Engineer: The target is the transcriptional pleiotropic regulator of transition state genes from Bacillaceae.

Target sequence: MKSTGIVRKVDHLGRIVVPKELRRSLNINENDPMEVFVDGEKVILQKYRPAKECLVTGEIDDENKEYAGGIVLSQQGADQLLKELQEALNKQ

Starting binder: SSHLDRLLERSSDNRAVALAILSILAEHYGKGGGEKLRRKGEEYLRKAKTEEEFAEFLDELAREFLPEELQEPAKKLLREIIESSQ

The two are predicted to dock like this:
């Protein structure tokens, strides 16, 4: 962990500004969900990542990927789906 | 068919399924959508007020992220997926 040298105040509603430089470097965009952790005296904000369960196979694995639409698939699930898509496209 | 059928059965939104399919095709055929495709997909899910408007957004994405020879077959497949719900 390293200091950025940046200090921000908590306001009357409990809000704190995440500095623009950090938002850009960590790819944090408007409306992105943030997960909040506590570790001793530290409050930790991390970009929230959806559960890693493959929608098709049910497999839970950190290696599973999120595709557009928020759909999570394992590599095996995605590969099999691709084969089916290729067949469907060839019938066109 | 069995994986696609399961995806359609387990997803609450066929528009999300259509986007996932587009992103799988874009990744495999070398156009790569990655974060840009995901962000546009999220935006279009929020903005579309009708199924036809969303289908038009999908056509735009297919044109941007897929090779030319795949654009028309993919558009047809994606529209069938959107229309197969409910």
């Amino acid at each position: 962990m390293k200091s950025t040298g940046i200090v921000r105040k908590v306001d009357h509603l409990g809000r704190i500004v995440v500095p623009k430089e950090l938002r850009r470097s960590l790819n944090i965009n408007e409306n992105d969900p943030m997960e909040v952790f506590v570790d001793g005296e530290k409050v930790i904000l991390q970009k929230y990542r959806p559960a890693k369960e493959c929608l098709v196979t049910g497999e839970i694995d950190d290696e599973n990927k999120e595709y557009a639409g928020g759909i999570v698939l394992s590599q095996q699930g995605a590969d099999q789906l691709l084969k089916e898509l290729q067949e469907a496209l060839n019938k066109q | 068919s069995s994986h696609l059928d399961r995806l359609l059965e387990r997803s609450s939104d066929n528009r999300a399924v259509a986007l996932a399919i587009l992103s799988i095709l874009a990744e495999h055929y070398g156009k790569g959508g990655g974060e840009k495709l995901r962000r546009k997909g999220e935006e279009y899910l929020r903005k579309a007020k009708t199924e036809e408007e969303f289908a038009e957004f999908l056509d735009e994405l297919a044109r941007e992220f897929l090779p030319e020879e795949l654009q028309e077959p993919a558009k047809k497949l994606l529209r069938e997926i959107i229309e197969s719900s409910q």

All structures and outcomes here are computed predictions, with no experimental confirmation.

The first step puts tryptophan in place of Ser11, a binder loop residue grazing target Leu55 and Ile71, and asparagine in place of Leu70, which grazes target Leu89. Does that raise, lower or preserve predicted binding?

Analyst: It lowers it. Trp11 lies against target Leu55, Gly70 and Ile71, but binder Leu7 loses target Val56, and Asn70 makes no lasting contact. The large ring may displace the first helix, though either change could be responsible.

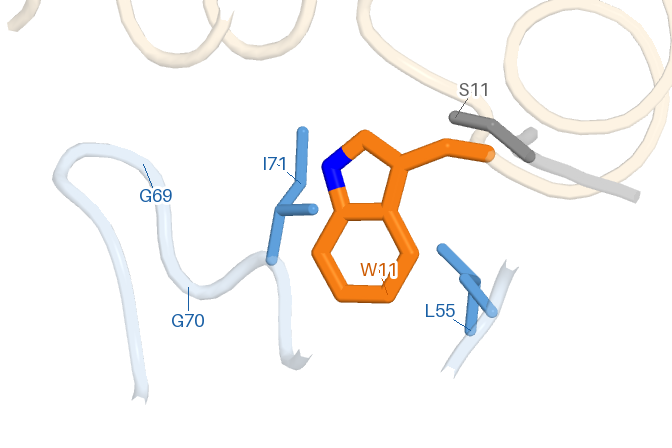
Tryptophan in place of Ser11 near target Leu55, Gly70 and Ile71, with the old side chain gray, the new one orange and target residues blue. In every panel, a dashed line is a polar contact in that particular model; the discussion ignores those that don't recur across predictions.

Engineer: Next come methionine in place of Leu7, which rests on target Leu55, Val56 and Ile71 from the first helix, and asparagine in place of Pro73, which meets target Gln92. Gain, loss or no change?

Analyst: Essentially no change in predicted binding. Met7 keeps those partners and adds target Leu81, while Asn73 still meets Gln92. Flexible, nonpolar methionine seems an adequate substitute for leucine.

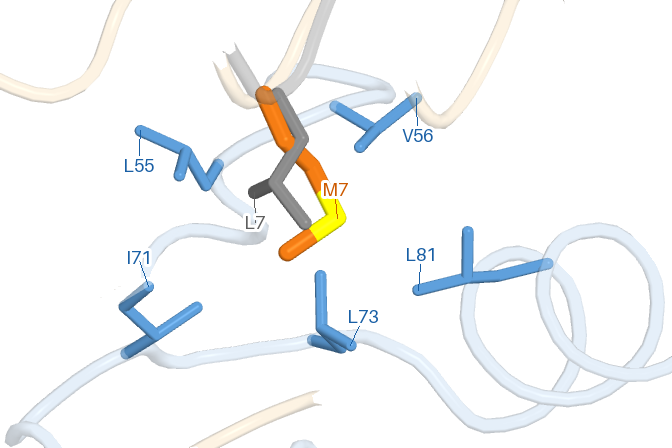
Methionine in place of Leu7 among target Leu55, Val56, Ile71 and Leu81.

Engineer: Take alanine in place of Leu4, whose backbone hydrogen-bonds to target Glu84, and arginine in place of Glu35, which has no stable target contact. True or false: this would outperform the incumbent, our best design so far.

Analyst: False, it is predicted to underperform. The backbone bond survives, and Arg35 finds no partner. Binder Leu19 loses target Gly69, but the contacts offer no clear explanation.

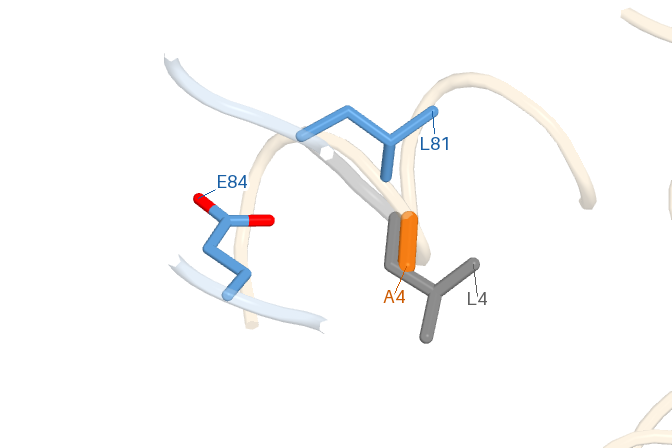
Alanine in place of Leu4 beside target Leu81 and Glu84.

Engineer: What happens with lysine in place of Arg38, which leans on target Tyr67 and Ala68 from the third helix?

Analyst: Predicted binding stays put. Lys38 keeps both contacts and hydrogen-bonds to the backbone of target Glu66. One long, positive side chain apparently serves as well as the other.

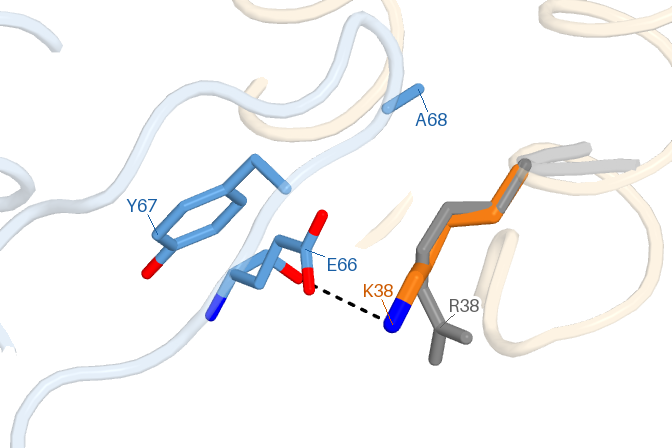
Lysine in place of Arg38 beside target Glu66, Tyr67 and Ala68.

Engineer: Consider valine in place of Ser11, by target Leu55 and Ile71, with histidine in place of Glu27, which forms a salt bridge from the second helix to target Lys65. In what direction, if any, does binding move?

Analyst: Downward, in the prediction. Val11 sits against Ile71, but His27 has no lasting partner. Losing the charge pair is a plausible cause, although valine may contribute.

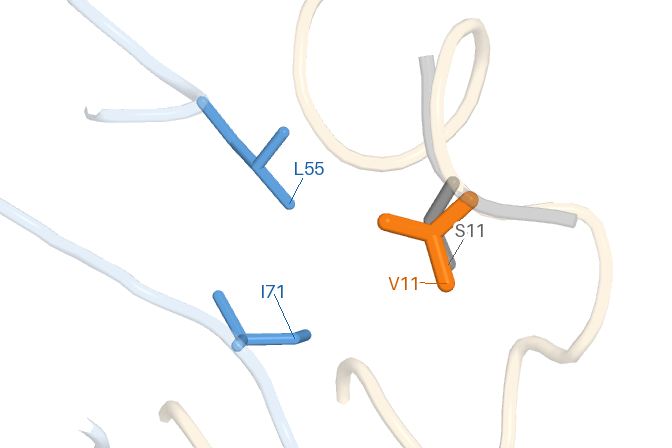
Valine in place of Ser11 near target Leu55 and Ile71.

Engineer: Does arginine in place of Ser1, at the binder's tip and without a stable target contact, raise, lower or preserve binding?

Analyst: It lowers predicted binding. Arg1 only brushes target Glu84, forming no salt bridge. The contacts leave the drop unexplained, but positive charge at a helix's start generally opposes its dipole.

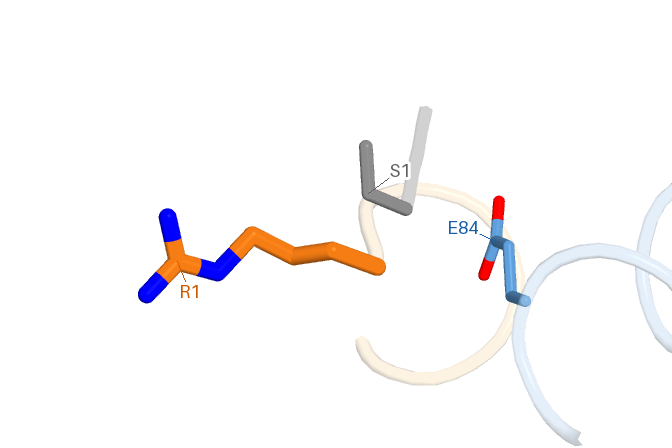
Arginine in place of Ser1 near target Glu84.

Engineer: Now asparagine in place of Leu4, backbone-bonded to target Glu84, and arginine in place of Ser11, at the edge of target Leu55 and Ile71. Gain, loss or no change?

Analyst: A large predicted loss. No reliable binding arrangement emerges, so there are no new contacts to interpret. Both changes bring polar groups near hydrophobic target surface, which may be costly.

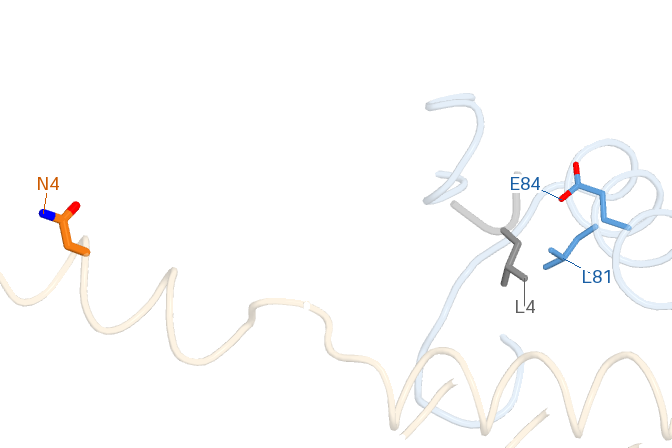
Asparagine in place of Leu4 near target Leu81 and Glu84, with the variant overlaid on the earlier design's pose.

Engineer: His3, at the start of the first helix, touches target Val56, Gly77, Gln80 and Leu81, and its backbone bonds to target Glu84. True or false: proline in place of His3 would outperform the incumbent.

Analyst: True, it is predicted to outperform it, and becomes the incumbent. Pro3 keeps only Gln80 and Leu81, while binder Ser2 gains a hydrogen bond to Glu84 and binder Arg6 one to the Val56 backbone. Proline suits a helix's first turn, so it may steady this end despite touching less.

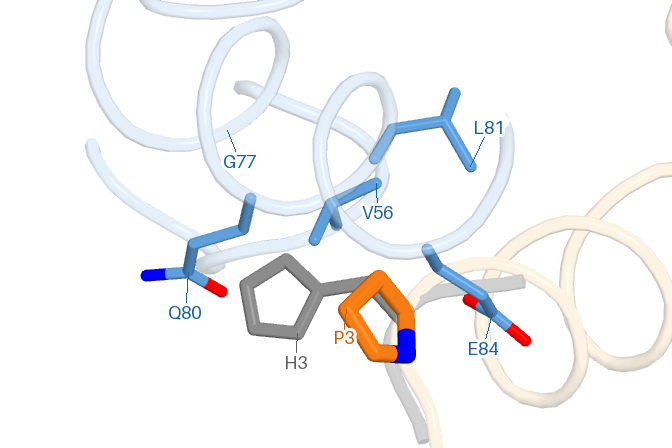
Proline in place of His3 near target Gln80, Leu81 and Glu84.

Engineer: What happens with methionine in place of Pro3, now against target Gln80 and Leu81, plus leucine in place of Ser11, which skims target Ile71?

Analyst: Predicted binding falls sharply. Met3 recovers histidine's former contacts and Leu11 meets target Leu55 and Ile71, but binder Ser2 loses its bond to target Glu84. Losing proline's rigidity, crowding the loop, or both may outweigh the added contact.

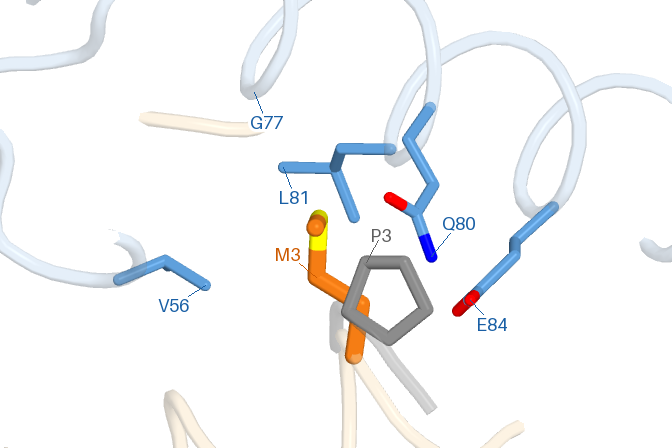
Methionine in place of Pro3 near target Val56, Gln80, Leu81 and Glu84.

Engineer: Leu25, in the second helix, lies against target Leu85 and Leu89. Which way, if any, does histidine in place of Leu25 move binding?

Analyst: Downward, as modelled. His25 keeps Leu85 but trades Leu89 for target Leu82. A polar ring is probably a poor match for this leucine-rich face of the target helix.

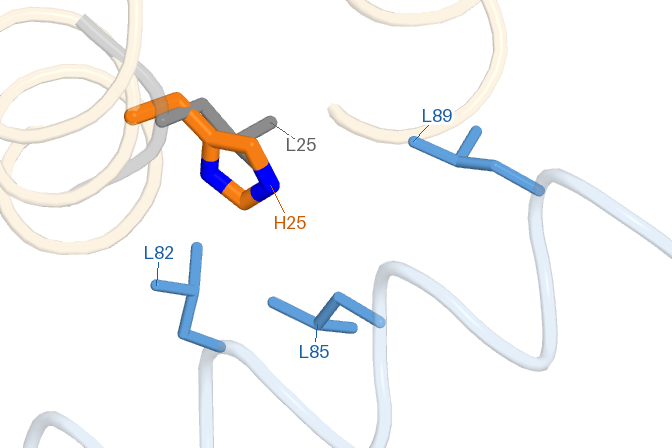
Histidine in place of Leu25 beside target Leu82, Leu85 and Leu89.

Engineer: Does glutamate in place of Lys40, a third-helix residue with no stable target contact, raise, lower or preserve binding?

Analyst: It preserves predicted binding. Contacts shift elsewhere, but Glu40 also stays clear of the target, probably why the charge reversal is tolerated.

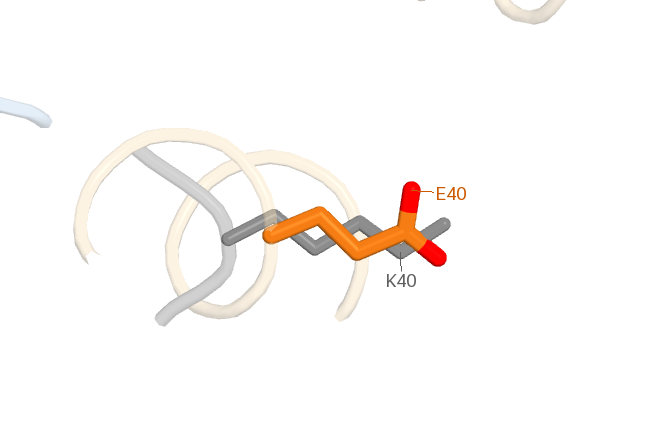
Glutamate in place of Lys40, with no target residue close enough to show.

Engineer: Take aspartate in place of Ile24, which nestles against target Tyr67, Leu81 and Leu82, and tyrosine in place of Pro73, which skims target Leu89 and Gln92. Gain, loss or no change?

Analyst: A predicted loss. Asp24 gives up those partners for target Ala78. Tyr73 meets Leu89 and bonds to the backbone of target Leu85, while binder Leu25 and Leu77 lose Leu89. Charge in a hydrophobic patch is the likelier cause, though tyrosine may also displace its neighbours.

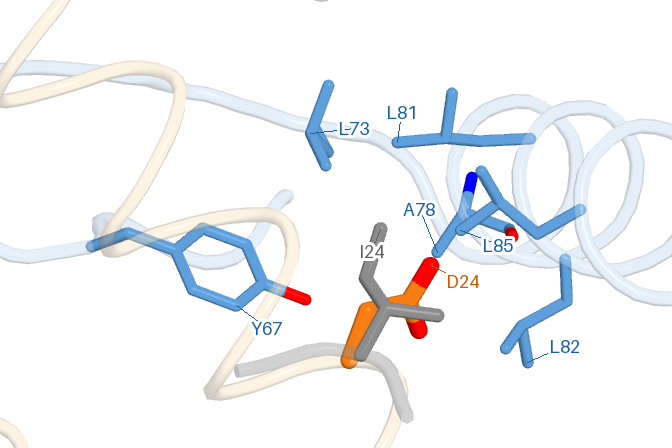
Aspartate in place of Ile24 among target Tyr67, Ala78, Leu81 and Leu82.

Engineer: Consider histidine in place of Pro3, by target Gln80 and Leu81, with arginine in place of His28, which rests on target Leu82. True or false: this would outperform the incumbent.

Analyst: False, it is predicted to do far worse. His3 bonds to target Glu84 and Arg28 still meets Leu82, but the hydrogen bonds that binder Ser2 and Arg6 gained with proline disappear. Undoing proline probably explains part of the drop, and arginine may add to it.

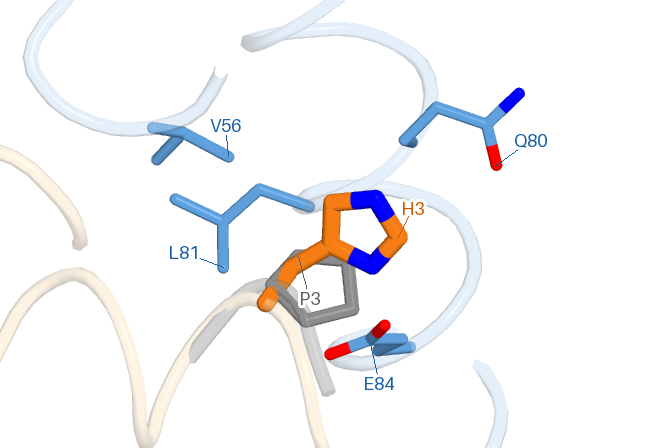
Histidine in place of Pro3 near target Val56, Gln80 and Glu84.

Engineer: In the incumbent, Arg38 forms a salt bridge with target Glu66 and touches target Ala68. What happens with histidine in place of Arg38?

Analyst: Predicted binding holds about level. His38 keeps only Ala68, while binder Glu42 gains a bond to the backbone of target Gly69. The salt bridge appears dispensable.

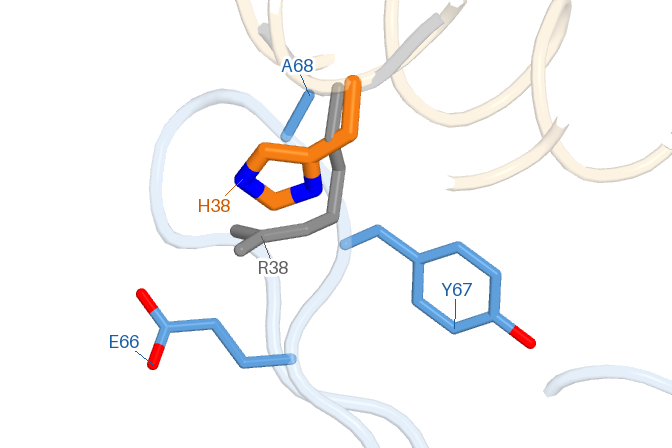
Histidine in place of Arg38 near target Glu66 and Ala68, with the old binder overlaid on the new pose.

Engineer: Next are alanine in place of Ser11, which skims target Ile71, and histidine in place of Ser23, a second-helix residue now just brushing target Tyr67 and Ala68. In what direction, if any, does binding move?

Analyst: Upward in the prediction, and both changes enter the incumbent. His23 settles against Tyr67 and Ala68 and hydrogen-bonds to the Ala68 backbone, while Ala11 only grazes target Leu55 and Ile71. Binder Arg38 and Glu42 gain bonds to the target backbone, and binder Ala20 loses one. Histidine's ring offers both surface and a bonding group, which may suit this spot, but neither change can be credited alone.

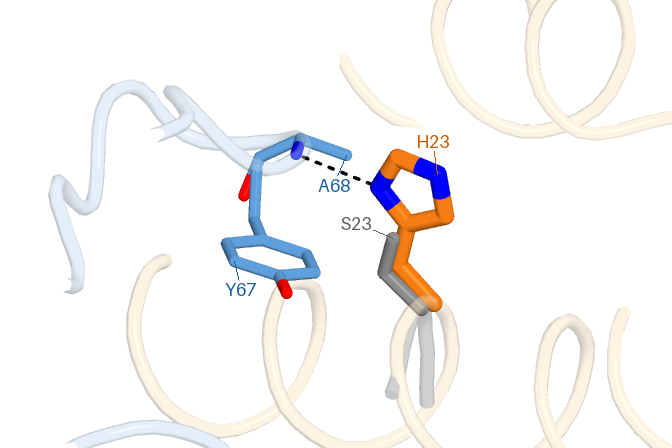
Histidine in place of Ser23 beside target Tyr67 and Ala68.

Engineer: Does phenylalanine in place of Leu7, currently against target Leu55 and Ile71, raise, lower or preserve binding?

Analyst: It greatly lowers predicted binding. Phe7 adds target Val56 and Leu81, but binder Pro3 loses Leu81. Methionine reached the same residues without an evident penalty, so the rigid, bulky ring probably fits poorly.

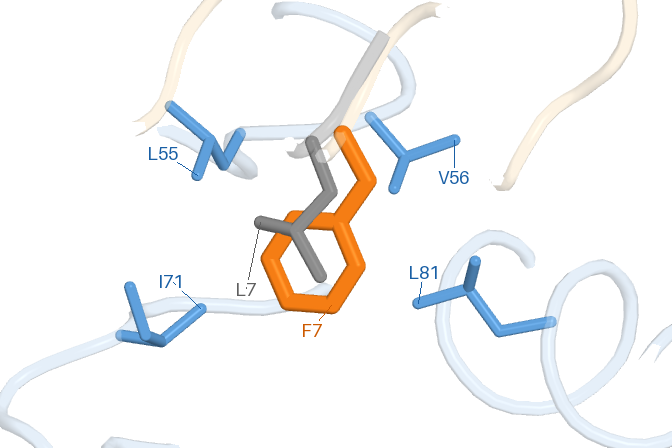
Phenylalanine in place of Leu7 among target Leu55, Val56, Ile71 and Leu81.

Engineer: Take lysine in place of Arg38, now touching target Ala68 and bonded to the backbone of target Glu66, with arginine in place of Lys47, which has no stable target contact. Gain, loss or no change?

Analyst: No real change is predicted. Lys38 retains both interactions and adds target Tyr67, while Arg47 stays off the interface. Both changes conserve charge, which fits the tie.

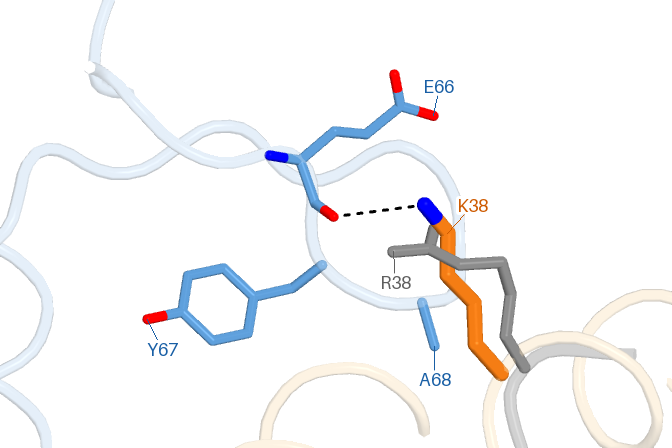
Lysine in place of Arg38 near target Glu66, Tyr67 and Ala68.

Engineer: Ala16, in the second helix, touches target Gly69. True or false: asparagine in place of Ala16 would outperform the incumbent.

Analyst: False, the two are predicted to tie. Asn16 keeps Gly69 and adds target Ile71. Binder Ala20 regains its backbone bond to target Ala68 as binder Glu42 loses its bond to Gly69, so the shifts may cancel.

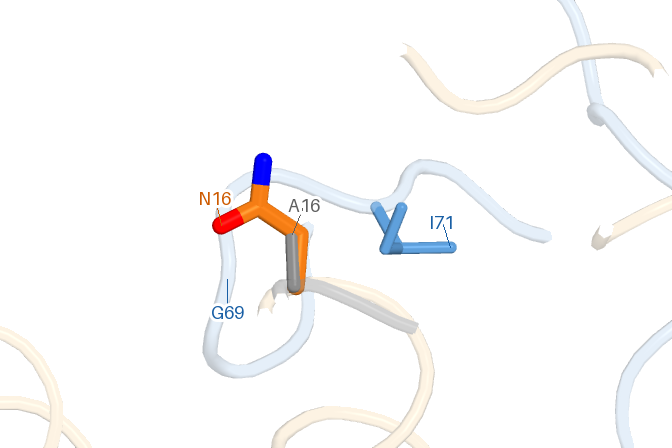
Asparagine in place of Ala16 beside target Gly69 and Ile71.

Engineer: Which design is best overall, and what does this target want?

Analyst: The incumbent with Pro3, Ala11 and His23, which has a confidently modelled interface and is predicted to bind better than the starting design.

Final binder: SSPLDRLLERASDNRAVALAILHILAEHYGKGGGEKLRRKGEEYLRKAKTEEEFAEFLDELAREFLPEELQEPAKKLLREIIESSQ

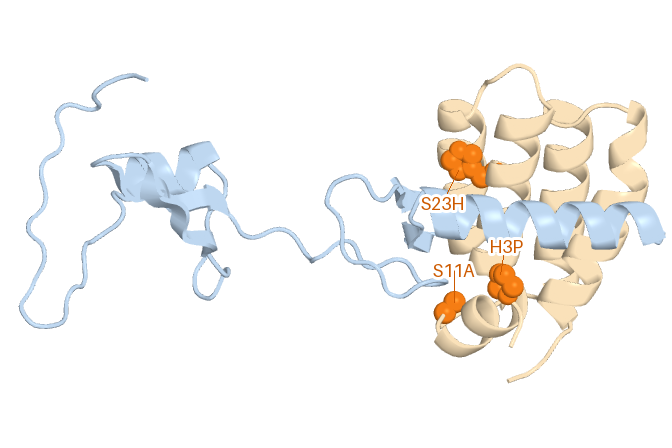
The final complex, with the target pale blue, the binder pale orange and side chains that differ from the start as orange spheres.

The predictions favor nonpolar side chains over the target's hydrophobic surface: leucine or methionine at binder position 7 against target Leu55 and Ile71, isoleucine at 24 by target Tyr67, and leucine at 25 against target Leu85 and Leu89. They favor proline at binder position 3, with Ser2 and the Leu4 backbone bonding to target Glu84. They also favor a small residue at 11 together with histidine at 23, and keeping binder Glu27 opposite target Lys65, though that evidence comes from paired changes. Binder positions 16, 38, 40 and 47 tolerate the alternatives tried.

The predictions argue against arginine at binder position 1, phenylalanine at 7 and histidine at 25, and less certainly against shrinking Leu4 or making it polar, bulk at 11, aspartate at 24 and arginine at 28. On this target, they favor a close chemical and shape match over simply adding contacts.